# Engineering an antibody Fv against FlhD

The target was the flagellar transcriptional regulator FlhD from Ralstonia pickettii.

Target sequence: MDTQDIVSEISELNLTYLMLAQQMLAKDRDAALFRLGISEELADILLTMSPAQIVKLASTNMMLCRFRFDDHAILGLVTQPHRDKGLQQSQMSILLARQAVEQIS

Starting Fv, numbered sequentially along each chain: VH: QVQLVQSGAEVKKPGSSVKVSCKASGGTFSHLIIHWVRQAPGQGLEWMGIIYSFYDETYYNQRFKGRVTITADESTSTAYMELSSLRSEDTAVYYCARTRLGPGSAGVINVWGQGTLVTVSS VL: DIVMTQTPLSLSVTPGQPASISCRSSQSVVDDDGDTYLHWYLQKPGQSPQLLIYEVSNRASGVPDRFSGSGSGTDFTLKISRVEAEDVGVYYCMQSVQTPYTFGQGTKLEIK

Backbone model:
């Protein structure tokens, strides 16, 4: 995959992410805020954006979503050689819920 | 490589309807954001409408005033344009077209189907 | 609707010579963010249209640098520094700032 293909795929992934986020927020706002890790202010903006506005926002060479893994503990849970998948998911959800919520800057 | 392949040419009588298909292939994601553009013989390009398939949301050129219906089926990566109450002046090549997204290219049509000739005659 | 007006409607050019096509919009094609949604397409004989220039001056992938676009507000120009035989076809400007999106009438370029 060459550089132009990669940049196009980033834009397409951004589009998928934004469209899913809007659907999640419309269906169950509180669950969406938790799963997306975004502020209420950002969520309200996303809900008001038209499809053309979403496509414009998605059309960039930067990933709009990012890893929520920002410390060693989360990575340690995922890479353990012996693990209970159910416990692993619960621990991951707890750690991600404690992270700072994305704010409108 | 993203490609658009349209259904074959059609001959229709005035007053009938036509439904043209447009199948998208290539790319990792299957979102259909499809424009429809027509071109009468020897004439210029005329934009008919756009569908954002994920939302099933469409925007039409009001010139066609409810005669055009644009739909999409994401499971088959296919968009459709149906034009009803056909008249002889609807004889044209009908193109589907899309944007391969990239930085600064939102709303830019850069991938075109091969076109579908629809001839309306008695 | 935004009316796009091209001049000339027909152009006959000796190979190797420059060509220039004007496009005027009936109202601004600049959006609220300051982006200008004016694009140029070429339709070669018997083919589908293809993108040449997007957002006034950006060349699409694979388009030779002899094609250039300029302009602002409502007045835009497509220039070909040295016309080649493969440049034959009909050139369209197009706005995508508001629906319905609209094309100019087209400029047919022929080789003398």
């Amino acid at each position: 995959m060459d550089t132009q293909d990669i940049v196009s795929e980033i834009s397409e992934l951004n589009l998928t992410y934004l469209m899913l986020a809007q659907q999640m927020l419309a269906k169950d706002r509180d669950a969406a805020l938790f799963r997306l890790g975004i502020s209420e202010e950002l969520a309200d903006i996303l809900l008001t954006m038209s499809p053309a506005q979403i496509v414009k926002l998605a059309s960039t060479n930067m990933m709009l979503c990012r890893f929520r893994f920002d410390d060693h503990a989360i990575l340690g849970l995922v890479t353990q050689p012996h693990r209970d998948k159910g416990l692993q998911q619960s621990q991951m959800s707890i750690l991600l819920a404690r992270q700072a919520v994305e704010q409108i800057s | 490589q993203v490609q658009l392949v349209q259904s074959g040419a059609e001959v229709k009588k005035p007053g009938s309807s036509v439904k043209v298909s447009c199948k998208a292939s290539g790319g990792t994601f299957s979102h259909l954001i499809i424009h429809w553009v027509r071109q009468a013989p020897g004439q210029g390009l005329e934009w008919m409408g756009i569908i954002y398939s994920f939302y099933d949301e469409t925007y039409y050129n009001q010139r066609f005033k409810g005669r055009v219906t644009i739909t999409a089926d994401e499971s088959t990566s296919t968009a459709y344009m149906e034009l009803s109450s056909l008249r002889s002046e609807d004889t044209a090549v009908y193109y589907c077209a899309r944007t391969r997204l990239g930085p600064g290219s939102a709303g830019v049509i850069n991938v075109w189907g091969q076109g579908t000739l629809v001839t309306v005659s008695s | 609707d935004i009316v796009m007006t091209q001049t000339p409607l027909s152009l006959s050019v000796t190979p190797g010579q420059p060509a220039s096509i004007s496009c005027r919009s009936s109202q601004s094609v600049v959006d609220d963010d300051g982006d200008t949604y004016l694009h140029w397409y070429l339709q070669k004989p018997g083919q589908s249209p293809q993108l040449l220039i997007y957002e006034v001056s950006n060349r699409a992938s694979g388009v030779p640098d002899r094609f250039s676009g300029s302009g602002s507000g409502t007045d835009f120009t497509l220039k070909i520094s040295r016309v080649e035989a493969e440049d034959v076809g009909v050139y369209y400007c197009m706005q995508s700032v508001q629906t319905p999106y609209t094309f100019g009438q087209g400029t047919k370029l022929e080789i003398k």

All structures and changes in binding described here were computed, not measured.

## The VH loops and the acidic VL patch

The first mutant combined VH T28S, Y55F, G102R and N110D, and predicted binding was weaker. VH Thr28 and Tyr55 had hydrogen-bonded to target Glu9 and Gln22, respectively. Phenylalanine cannot make the latter bond, but with four replacements and no reliable structure, the cause remained open.

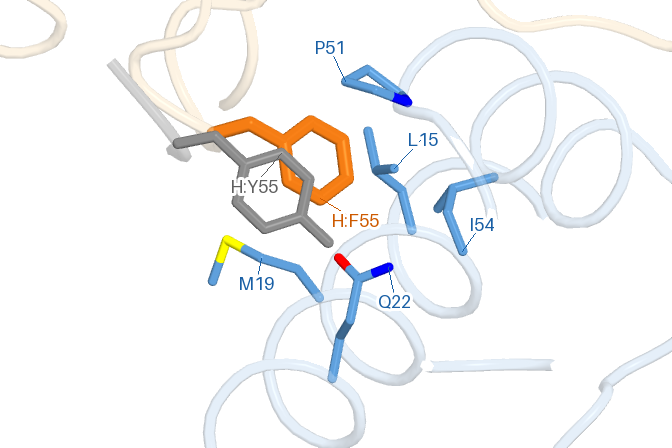
VH Y55F near target Met19, Gln22 and Pro51, with the old side chain gray, the new one orange and target residues blue. Here and below, any dashes link polar atoms that lie close in one sampled model; some don't hold up in repeat predictions, and the text doesn't count them.

VH S30N with R100K left predicted binding about the same. VH Asn30 reached target Met19, while VH Lys100 lost the arginine's salt bridge to target Asp5 and hydrogen bond to Ser8. These effects may have cancelled.

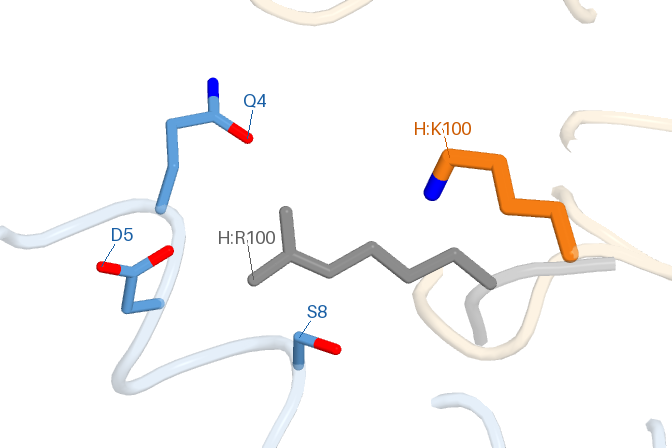
VH R100K beside target Gln4, Asp5 and Ser8.

Combining VH R100K and V108T with VL V29L and Y37L also made little predicted difference. Of the original residues, only VH Arg100 had made substantial target contacts. The new complex was too uncertain to interpret.

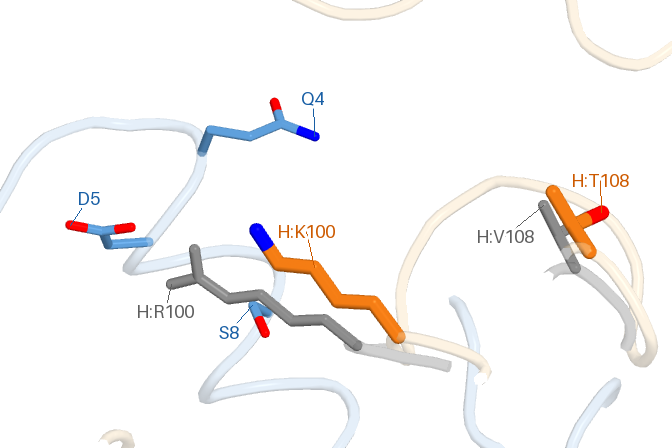
VH R100K and V108T, with target Gln4, Asp5 and Ser8.

VL D35E with S61L was predicted to be neutral. Glutamate preserved the charge with which VL Asp35 had paired with target Lys56, although no dependable model showed whether the salt bridge survived.

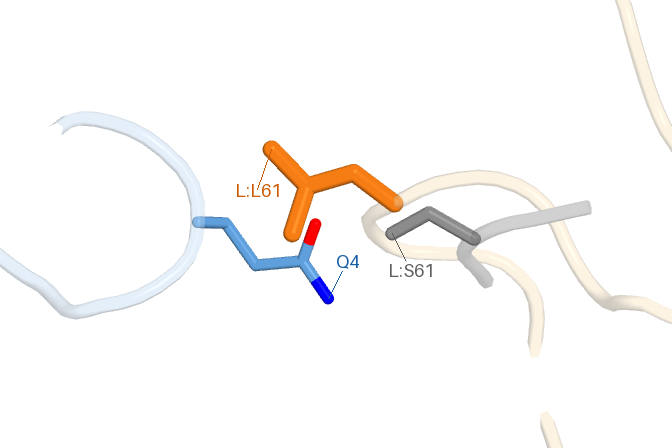
VL S61L near target Gln4.

VH F29Y alone brought neither a predicted gain nor a loss. The ring stayed against target Glu12 and Leu13 but left Thr16, while VL Tyr37 settled against target Lys56.

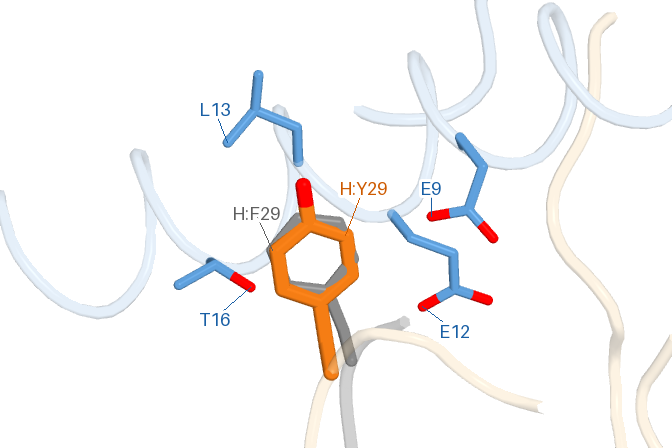
VH F29Y with target Glu9, Glu12, Leu13 and Thr16.

VL D33Y produced a predicted loss. VL Asp31, Asp33 and Asp35 had all formed salt bridges with target Lys56, so removing one charge probably weakened this cluster. The mutant could not be placed reliably.

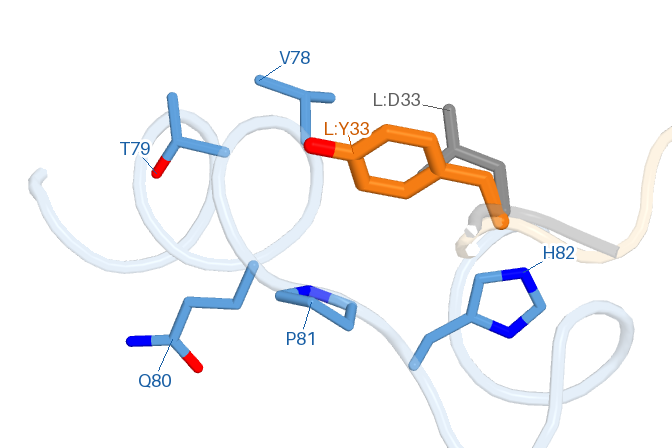
VL D33Y, with the old binder superimposed on the new pose near target Val78 to His82.

With VH R100K alone, predicted binding was essentially unchanged. The bonds from this position to target Asp5 and Ser8 disappeared, although VH Gln1 picked up target Asp5. The arginine's interactions therefore seemed dispensable.

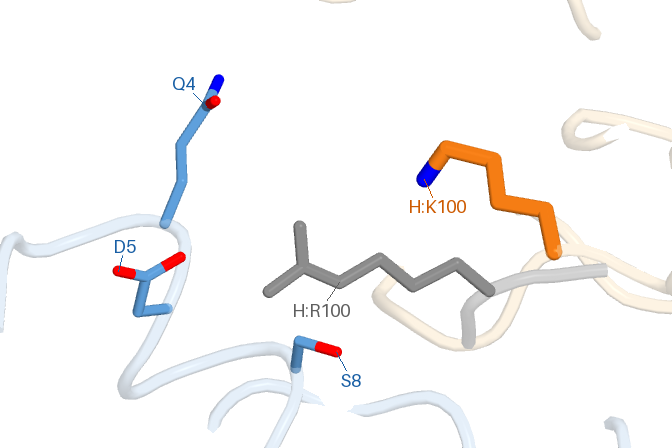
VH R100K with target Gln4, Asp5 and Ser8.

VH H31F with E57I roughly matched the current lead, still the starting Fv, in predicted binding. VH Phe31 kept contact with target Leu15 and Met19 but lost the hydrogen bond to Thr16, and VH Ile57 only grazed target Pro51. A new salt bridge between VH Arg100 and target Glu9 may have compensated.

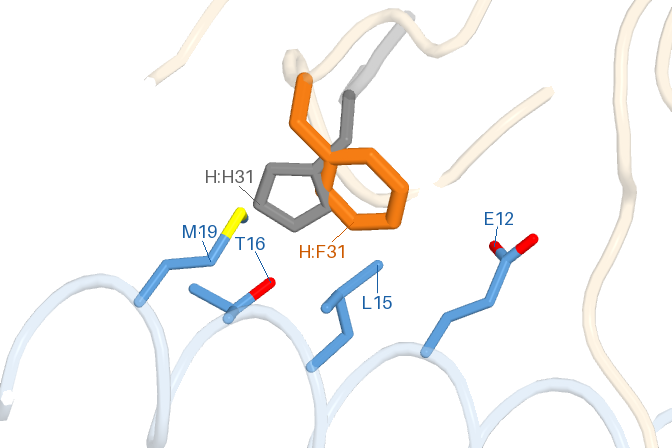
VH H31F among target Glu12, Leu15, Thr16 and Met19.

## CDR-H1 and CDR-H3 along the N-terminal helix

VH F29Y with P103F gave a predicted gain, and this mutant became the current lead. VH Pro103 had lain against target Val7, Thr60 and Asn61, whereas the larger phenylalanine met Gln4. VH Tyr29 retained contact with target Glu12, and VH Ile33 and Phe54 gained hydrophobic contacts with target Val55 and Leu15, respectively. Since F29Y alone had been neutral, the benefit probably came from P103F or from the pair acting together.

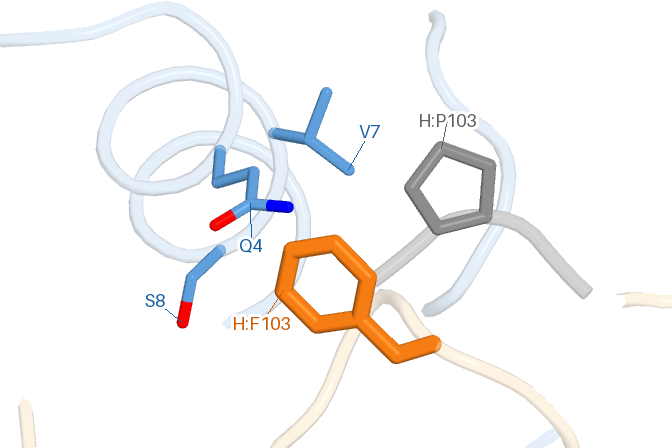
VH P103F near target Gln4, Val7 and Ser8, with the old binder superimposed on the new pose.

Adding VH S30N, H31R, I109M and N110H strengthened predicted binding, and all four were carried forward. Among them, only VH Arg31 touched the target consistently. It kept the histidine's contacts with target Leu15 and Thr16 and added a salt bridge to Glu12 and a hydrogen bond to that residue's backbone. A long, positive side chain suits this acidic site, making it the likeliest contributor, though it was not tested alone. Meanwhile, VH Arg100 lost its bonds to target Asp5 and Ser8.

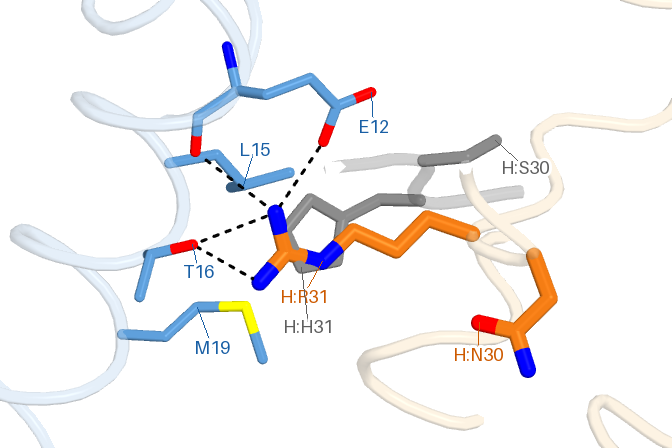
VH H31R and S30N, with target Glu12, Leu15, Thr16 and Met19.

## CDR-H2 beside target Gln22

When VH Y55F was made alone, predicted binding weakened. The ring still rested against target Met19, Pro51 and Ile54, but the hydrogen bond to Gln22 was gone. Because the replacement removed only a hydroxyl, that bond was the simplest explanation, although VH Arg31 also lost its hold on the target Glu12 backbone.

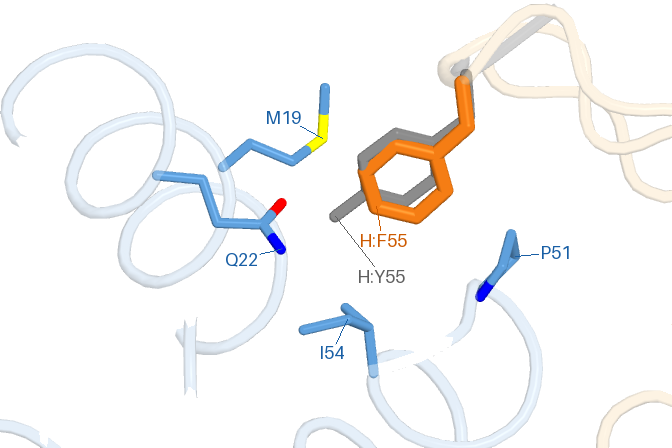
VH Y55F with target Met19, Gln22, Pro51 and Ile54.

## The helix face around target Glu12

VH R31H with T58A led to a predicted loss. VH His31 hydrogen-bonded to target Glu12, but lacked the salt bridge, the backbone bond and the hydrogen bond to Thr16. VH position 58 made no lasting contact with either side chain, which pointed to the shorter, mostly uncharged histidine as the cause.

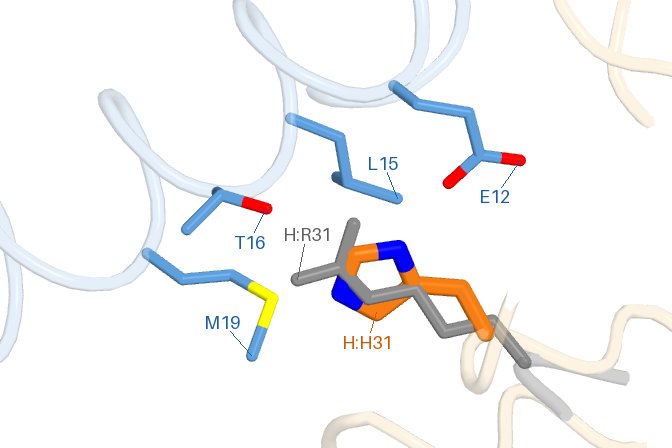
VH R31H beside target Glu12, Leu15, Thr16 and Met19.

VH R100L yielded a slight predicted gain and entered the current lead. By then the arginine only brushed target Gln4, and the leucine made no persistent contact, so the contacts did not explain the improvement.

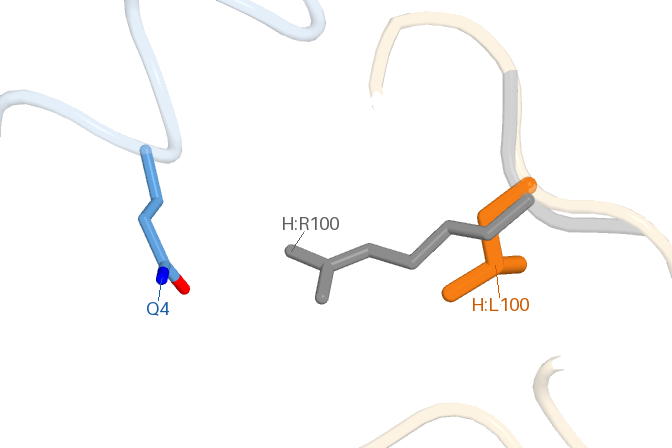
VH R100L near target Gln4.

For VH R31S with F54Y, predicted binding was far weaker. VH Ser31 still hydrogen-bonded to target Glu12, but offered no charge and no longer reached Leu15 or Thr16. VH Tyr54 kept target Met19 while losing Leu15 and Val55, perhaps because its hydroxyl suited that nonpolar surface poorly. Either replacement, or both, could have been responsible.

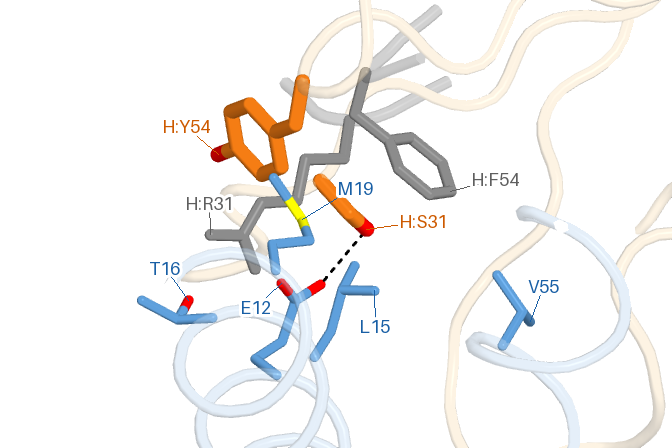
VH R31S and F54Y, with target Glu12, Leu15, Met19 and Val55.

A mutant carrying VH Y29F, T58A and F103Q with VL Y37L was predicted to bind more weakly. Hydrogen bonds vanished between VH Tyr29 and target Glu9 and between VL Tyr37 and target Lys56. VH Gln103 exchanged the ring's packing against target Gln4 and Val7 for a hydrogen bond to Gln4. That new bond apparently did not offset the combined losses.

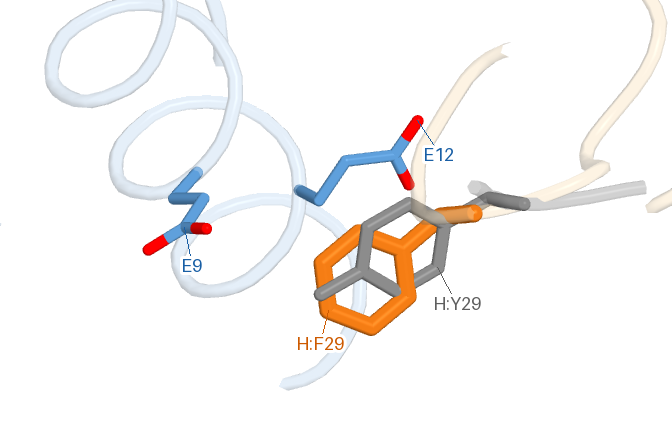
VH Y29F beside target Glu9 and Glu12.

VH Y29F, N30S, R31H and A106P together caused a large predicted loss. Restoring the starting CDR-H1 removed the tyrosine's hydrogen bond to target Glu9 and the arginine's bonds to Glu12 and Thr16, although VH Ser30 now bonded to target Glu12. VH Pro106 added contact with target Ala52 but may also have constrained CDR-H3, so the loss could not be assigned to one loop.

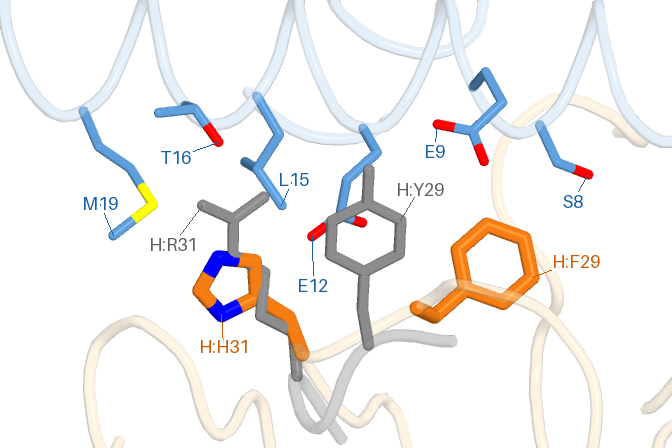
VH R31H and Y29F, with target Ser8, Glu9, Glu12 and Thr16.

## The surface from target Pro51 to Ser59

VH Y52N with G102L made predicted binding much weaker. VH Tyr52 had covered target Pro51, Ala52 and Val55, and the backbone of VH Gly102 had hydrogen-bonded to target Ser59. Asparagine would cover less nonpolar surface, and leucine might crowd the loop, but no trustworthy structure was available to check either idea.

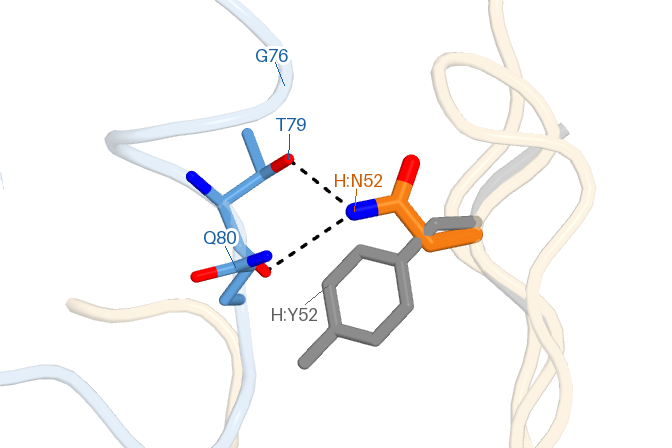
VH Y52N, with the old binder superimposed on the new pose near target Gly76, Thr79 and Gln80.

## The interface as a whole

The best design carried VH F29Y, S30N, H31R, R100L, P103F, I109M and N110H, with VL unchanged. Its predicted binding was far stronger than that of the starting Fv, and its interface was modelled with moderate confidence.

Final sequence: VH: QVQLVQSGAEVKKPGSSVKVSCKASGGTYNRLIIHWVRQAPGQGLEWMGIIYSFYDETYYNQRFKGRVTITADESTSTAYMELSSLRSEDTAVYYCARTLLGFGSAGVMHVWGQGTLVTVSS VL: DIVMTQTPLSLSVTPGQPASISCRSSQSVVDDDGDTYLHWYLQKPGQSPQLLIYEVSNRASGVPDRFSGSGSGTDFTLKISRVEAEDVGVYYCMQSVQTPYTFGQGTKLEIK

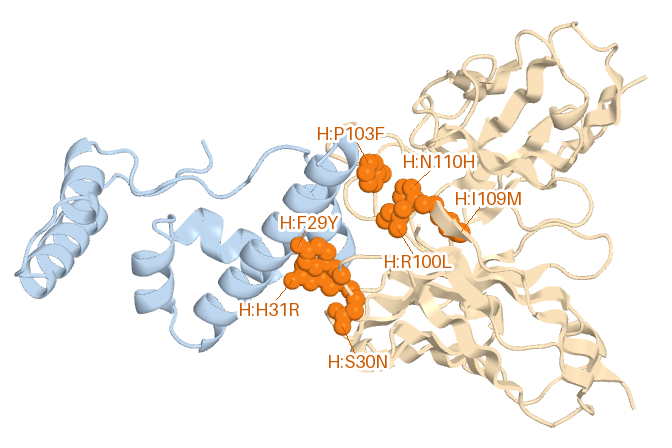
The final complex, with the target pale blue, the binder pale orange and side chains that differ from the start as orange spheres.

Along the target's N-terminal helix, the predictions favored a long, positive side chain at VH 31, with arginine engaging target Glu12 and Thr16. They also favored the combination of VH Tyr29 beside target Glu9 and VH Phe103 against target Gln4 and Val7. VH 100 needed no positive charge.

Over the nonpolar surface formed by target Leu15, Met19, Pro51 and Val55, the favored residues were aromatic: VH Tyr52, Phe54 and Tyr55, the last with its hydroxyl reaching target Gln22. Target Lys56 was served by the acidic cluster at VL 31, 33 and 35, where glutamate appeared tolerable at 35.

Single replacements argued most directly against removing the VH Tyr55 hydroxyl or exchanging VL Asp33 for a bulky, neutral ring. Shortening VH Arg31, shrinking VH Tyr52, adding a hydroxyl to VH Phe54, enlarging VH Gly102 and placing proline at VH 106 also accompanied predicted losses, though each was tested only in combination.